Antibody Fv binding to a peptide methionine sulfoxide reductase

How can antibody loops grip a surface that mixes aromatic rings, charged side chains and exposed backbone? The site on this alphaproteobacterial peptide methionine sulfoxide reductase consists of strands and adjoining loops, where covering greasy groups must be reconciled with satisfying polar ones. All structures and effects on binding here are computational judgments drawn from a model of the interface, not measurements.

Target sequence: MNAFLDALDRLPVGYSEGLYRGTRWAVTLSASSDERRRWLWGEELGGAGRVSFNLYMLESGPALRPCEMPAEDVVAFVLGYEPEDAQPAEAVR

Starting Fv: VH: EVQLVESGGGLVQPGGSLRLSCAASGFTFSRYFMNWVRQAPGKGLEWVSYISGLGGFIYYADSVKGRFTISRDNAKNSLYLQMNSLRAEDTAVYYCARDDLASPVYKGFDHWGQGTLVTVSS VL: DIQLTQSPSSLSASVGDRVTITCQASQDDLLIFNWYQQKPGKAPKLLIYDASNLHTGVPSRFSGSGSGTDFTFTISSLQPEDIATYYCQQDEPFRAYTFGGGTKVEIK

Numbering is sequential along each chain. Antibody residues are marked VH or VL, and unmarked residues belong to the target. Each mutant is compared with the reference, the best design so far, beginning with the starting Fv.

1. What does VH Phe57→Trp in CDR-H2 do? Prediction: The modelled interface deteriorates. Phenylalanine lies against Trp41, Glu43, Arg50 and Ser52. The larger ring adds Val51 but leaves Trp41, and the VH Gly55 backbone loses its hydrogen bond to Glu43. These losses may outweigh the added surface.

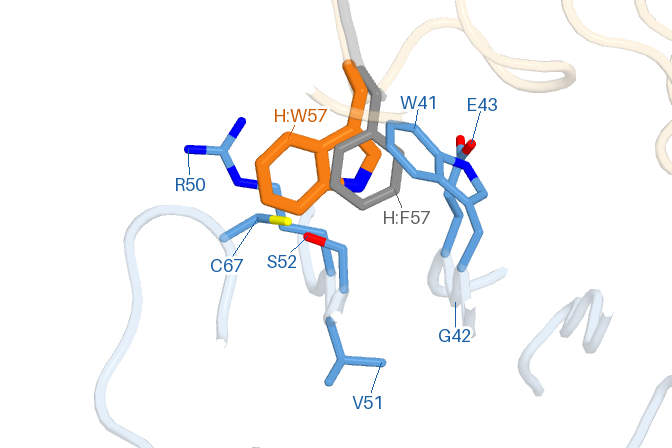
VH Phe57→Trp near Trp41, Glu43 and Arg50, with the old side chain gray, the new one orange and target residues blue. Each close-up shows one of several predicted models, with close polar atoms joined by dashes; the text follows the consensus of the predictions, so the two can differ.

2. What follows from combining VH Phe57→Asn with VH Leu101→Phe and VH Ala102→Ser in CDR-H3? Prediction: The mutant is less likely to bind, by the model, and adopts a different pose. VH Ser102 rests on Trp41, but VH positions 57 and 101 trade close packing for glancing contacts. With the whole Fv repositioned, no single replacement can be blamed.

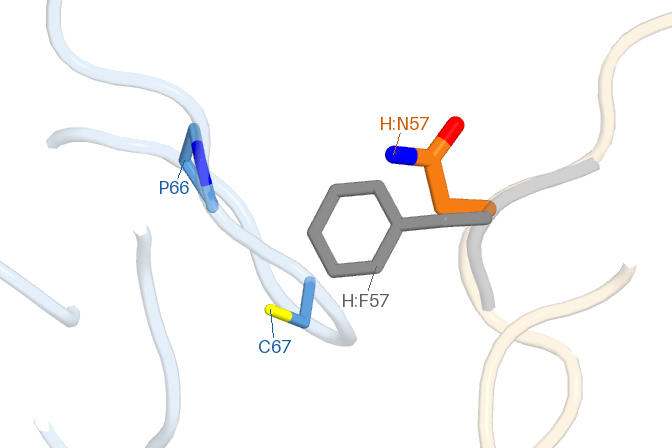
VH Phe57→Asn near Pro66 and Cys67, with the old binder laid onto the new pose.

3. Is there a use for a side chain in VH Gly55→Leu, in CDR-H2? Prediction: The replacement is expected to hurt. The glycine backbone hydrogen-bonds to Glu43, whereas leucine only grazes that residue. Glycine may allow a turn that presents the backbone to the carboxylate.

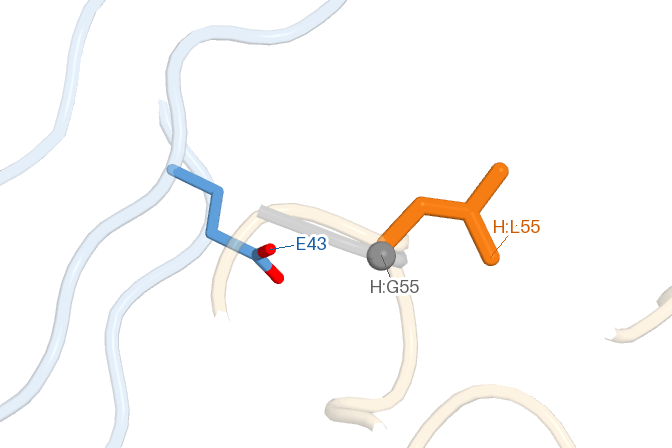
VH Gly55→Leu beside Glu43.

4. How do VH Ser52→Asn and VH Tyr59→Arg in CDR-H2 fare with VH Ser103→Gln in CDR-H3? Prediction: Together they are predicted to impair binding. VH Asn52 keeps the hydrogen bond to Glu43, VH Gln103 keeps the backbone bond to Ser30, and VH Arg59 adds a salt bridge with Glu68. However, the backbones of VH Leu54 and VH Gly55 release Glu43, which may cost more than the bridge supplies.

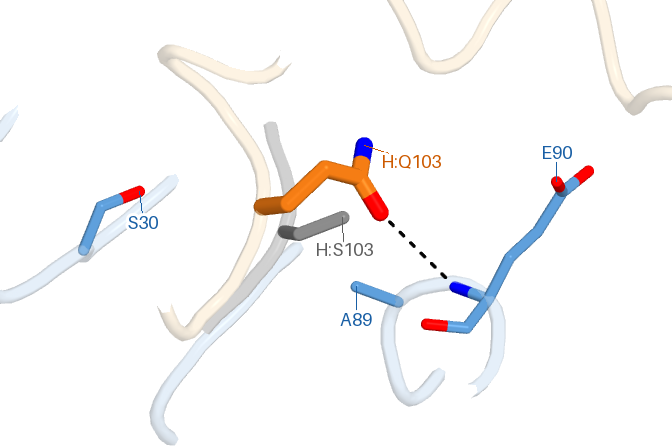
VH Ser103→Gln with Ser30, Ala89 and Glu90.

5. What happens when VL Leu31→Gly removes a CDR-L1 side chain? Prediction: The modelled interface improves, and this mutant becomes the reference. Both residues merely brush Arg37. Elsewhere, the VH Tyr106 backbone gains a hydrogen bond to Ser30, while contacts with Trp39, Glu43 and Leu45 are lost. The contacts do not explain the gain.

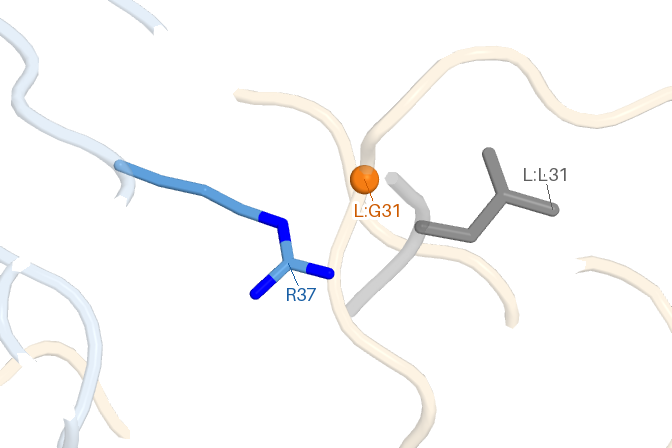
VL Leu31→Gly beside Arg37.

6. What comes of VH Pro104→Ser in CDR-H3, VL Gly31→Ser and the framework replacement VL Tyr49→Phe? Prediction: Modelled binding is about the same, so the reference stays. Like proline, VH Ser104 touches Val13 and pairs its backbone with that of Ala31. VL position 31 still only skims Arg37, and neither ring at VL position 49 makes a lasting contact.

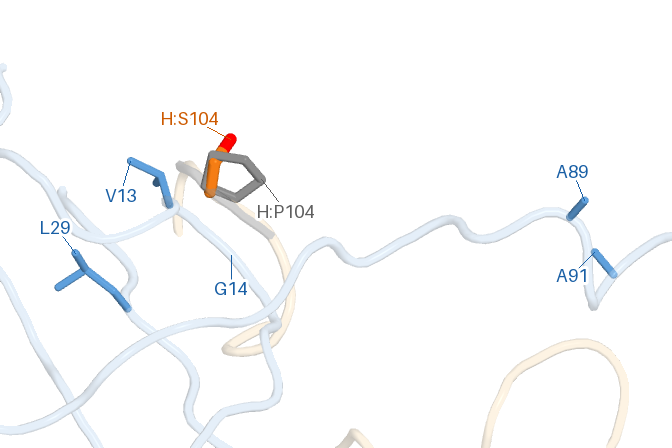
VH Pro104→Ser with Val13, Gly14 and Leu29.

7. Does stiffening CDR-H3 with VH Ala102→Pro matter? Prediction: The modelled interface is essentially unchanged, and the replacement is not kept. Both residues sit loosely against Gly14, Tyr15 and Thr28. Added hydrogen bonds, including one from the VH Leu101 backbone to Ser30, bring no clear benefit.

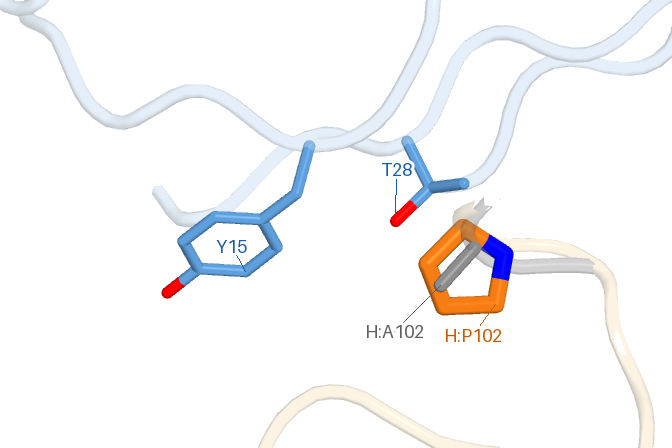
VH Ala102→Pro near Tyr15 and Thr28.

8. What is the effect of VH Thr28→Trp in CDR-H1, VH Gly53→Leu in CDR-H2 and VL Glu92→Trp in CDR-L3? Prediction: The mutant is about as likely to bind, by the model, and the reference stands. VH Trp28 reaches Ala91, while VH Leu53 meets Tyr15 and bonds to Glu43 through its backbone. VL Trp92 swaps a hydrogen bond to Tyr56 for packing against Tyr56 and Arg37. The extra packing may only offset lost polar contacts.

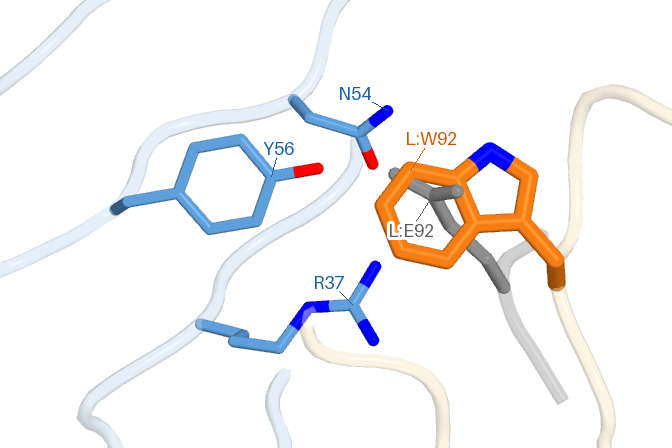
VL Glu92→Trp with Arg37, Asn54 and Tyr56.

9. How does the Fv respond to VH Gly56→Leu in CDR-H2, VH Pro104→Ala and VL Pro93→Ser in CDR-L3? Prediction: The set is predicted to improve binding, and all three replacements enter the reference. VH Leu56 keeps glycine's backbone bonds to Glu43 and Arg50 while adding packing against both and Ala48. VH Ala104 preserves the Val13 and Ala31 contacts. VL Ser93 gives up packing on Trp39 for hydrogen bonds to Asn54 and Tyr56. The VH Gly55 bond to Glu43 also returns, although VH Tyr106 loses its backbone bonds. Either the new packing or the new bonds could account for the gain.

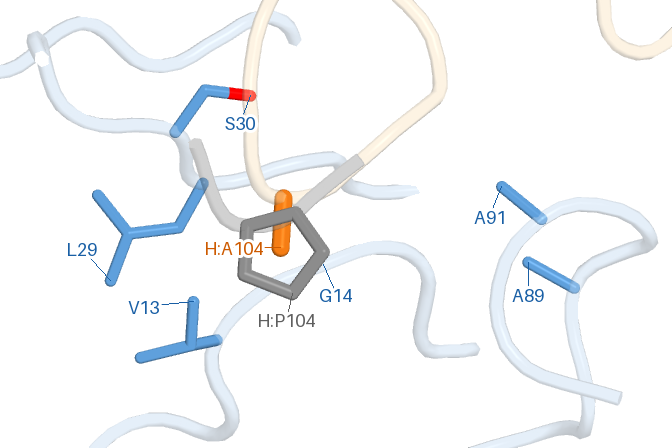
VH Pro104→Ala with Val13, Gly14 and Ser30.

10. What results from pairing VH Leu101→Phe with VH Ala102→Pro? Prediction: The pair is expected to help, and both are carried forward. Leucine touches Trp39 in the reference, whereas phenylalanine spans Trp39 and Trp41, a natural setting for an aromatic ring. VH Pro102 gains a backbone-to-backbone bond with Tyr15, and VH Tyr106 regains its own with Ala31. Proline alone made little difference in mutant 7, but the background differs, so credit stays with the pair.

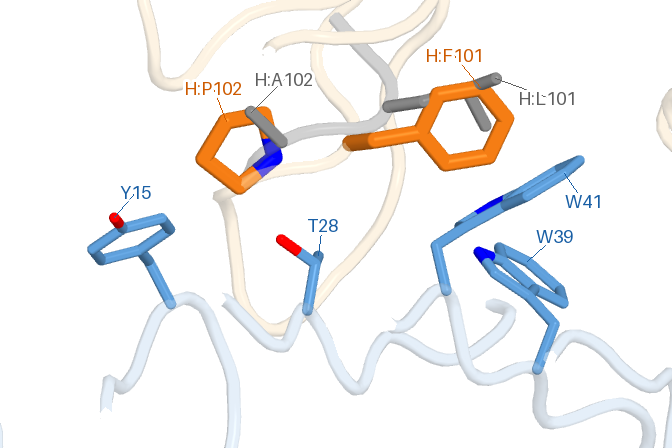
VH Leu101→Phe and VH Ala102→Pro with Tyr15, Thr28, Trp39 and Trp41.

11. What about VH Pro102→Met together with VL Asp50→Pro in CDR-L2? Prediction: The modelled interface deteriorates sharply. Methionine loses the backbone pairing with Tyr15. VL Asp50, though close to the like-charged Asp34, hydrogen-bonds to Ser33 and forms a salt bridge with Arg36, while proline offers only a backbone bond to Ser33. Both losses plausibly contribute.

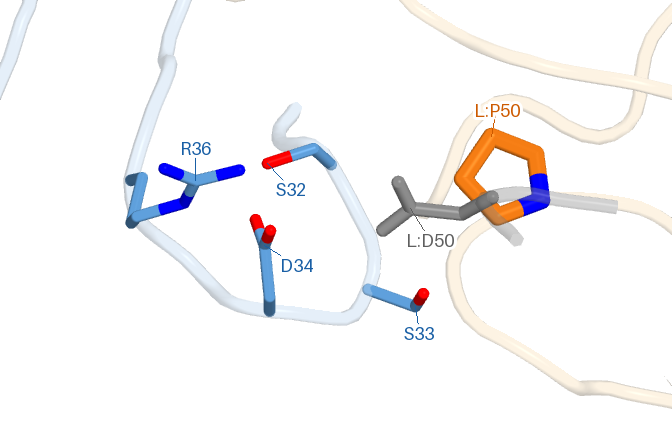
VL Asp50→Pro with Ser32, Ser33, Asp34 and Arg36.

12. What does a negative charge do in VH Tyr59→Asp? Prediction: No appreciable effect on binding is expected, and tyrosine stays. It scarcely reaches Glu68, and aspartate makes no persistent contact, suggesting a peripheral position. Some CDR-L3 contacts with Arg37, Trp39 and Asn54 disappear without an evident penalty.

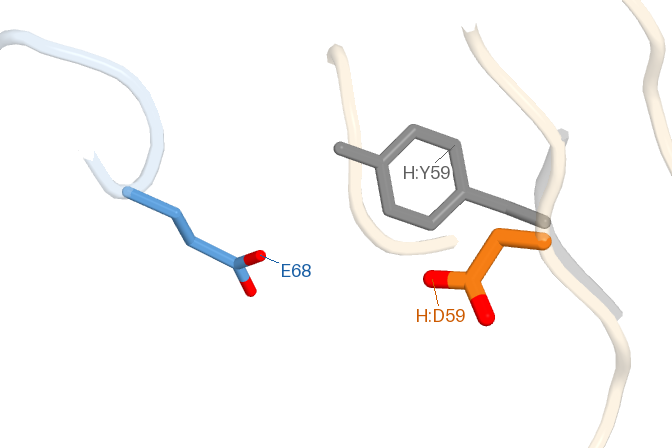
VH Tyr59→Asp near Glu68.

13. How do VH Phe33→Ile in CDR-H1, VH Leu54→Ala and VL Ser93→Ile work together? Prediction: The model makes this mutant less likely to bind. VH Ile33 still meets Trp41, but VH Ala54 no longer reaches Leu45. VL Ile93 exchanges the Asn54 hydrogen bond for contact with Trp39, and VL Asp91 loses its salt bridge with Arg37. New packing on Trp41 and Thr28 apparently fails to compensate.

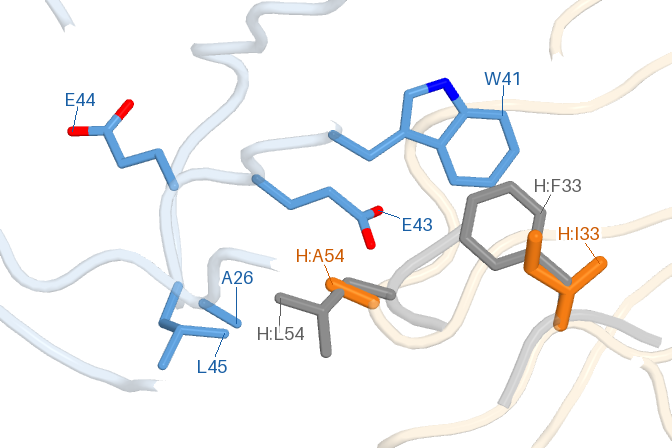
VH Leu54→Ala and VH Phe33→Ile with Trp41, Glu43 and Leu45.

14. What follows from VH Phe101→Leu, VH Ala104→His and VL Leu30→Val in CDR-L1? Prediction: The combination is predicted to impair binding severely. VH Leu101 keeps Trp41 and gains a backbone bond to Ser30, but lets go of Trp39. VH His104 loses the Ala31 backbone pairing that proline, serine and alanine all make, perhaps through its bulk. VL Val30 still touches Tyr56 but loses the backbone bond to Arg37. The damage cannot be assigned to one replacement.

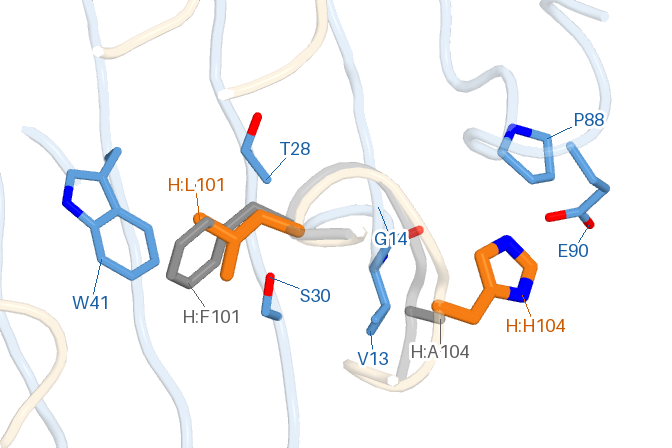
VH Ala104→His and VH Phe101→Leu with Val13, Ser30 and Trp41.

15. What does VH Phe57→Trp do in the present reference? Prediction: The modelled interface holds steady, and phenylalanine is retained. Tryptophan keeps all of phenylalanine's partners and extends to Cys67 and Met69. Unlike in mutant 1, it stays on Trp41, which may explain why it is tolerated here.

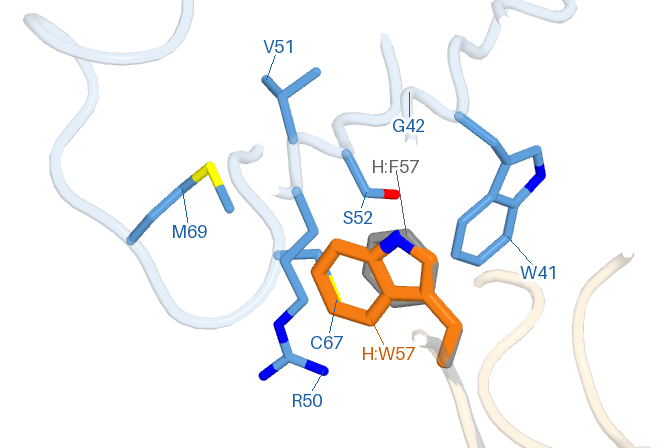
VH Phe57→Trp with Trp41, Arg50, Cys67 and Met69.

The best design is mutant 10, which is far more likely to bind than the starting Fv, by the model, and has a confidently predicted interface. It carries VH Gly56→Leu, VH Leu101→Phe, VH Ala102→Pro, VH Pro104→Ala, VL Leu31→Gly and VL Pro93→Ser.

Final Fv: VH: EVQLVESGGGLVQPGGSLRLSCAASGFTFSRYFMNWVRQAPGKGLEWVSYISGLGLFIYYADSVKGRFTISRDNAKNSLYLQMNSLRAEDTAVYYCARDDFPSAVYKGFDHWGQGTLVTVSS VL: DIQLTQSPSSLSASVGDRVTITCQASQDDLGIFNWYQQKPGKAPKLLIYDASNLHTGVPSRFSGSGSGTDFTFTISSLQPEDIATYYCQQDESFRAYTFGGGTKVEIK

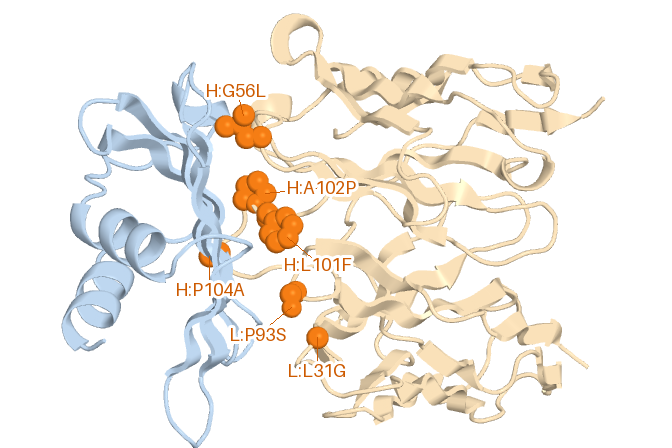
The final complex, with the target pale blue, the Fv pale orange and side chains that differ from the start as orange spheres.

The predictions favor aromatic cover for Trp39 and Trp41, supplied by VH Phe33, VH Phe57, VH Phe101, VH Tyr106 and VL Phe94. Around Glu43, they favor a CDR-H2 loop that offers hydrogen bonds from its backbone and from VH Ser52, with glycine at VH position 55 between leucines that reach Leu45, Ala48 and Arg50. CDR-H3 pairs its backbone with Tyr15 and Ala31, using proline at VH position 102 and a compact residue at VH position 104. On the light chain, the favored design has acids at VL positions 50 and 91 facing Arg36 and Arg37, serine at VL position 93 near Asn54, and glycine at VL position 31. Several of these preferences rest on combined replacements and remain inferences.

The predictions argue against replacements that pull VH position 57 off Trp41, disturb the backbone bonds to Glu43 or Ala31, or strip away the partners of Arg36 and Arg37. Extra bulk or charge at the rim brings no predicted gain in these mutants.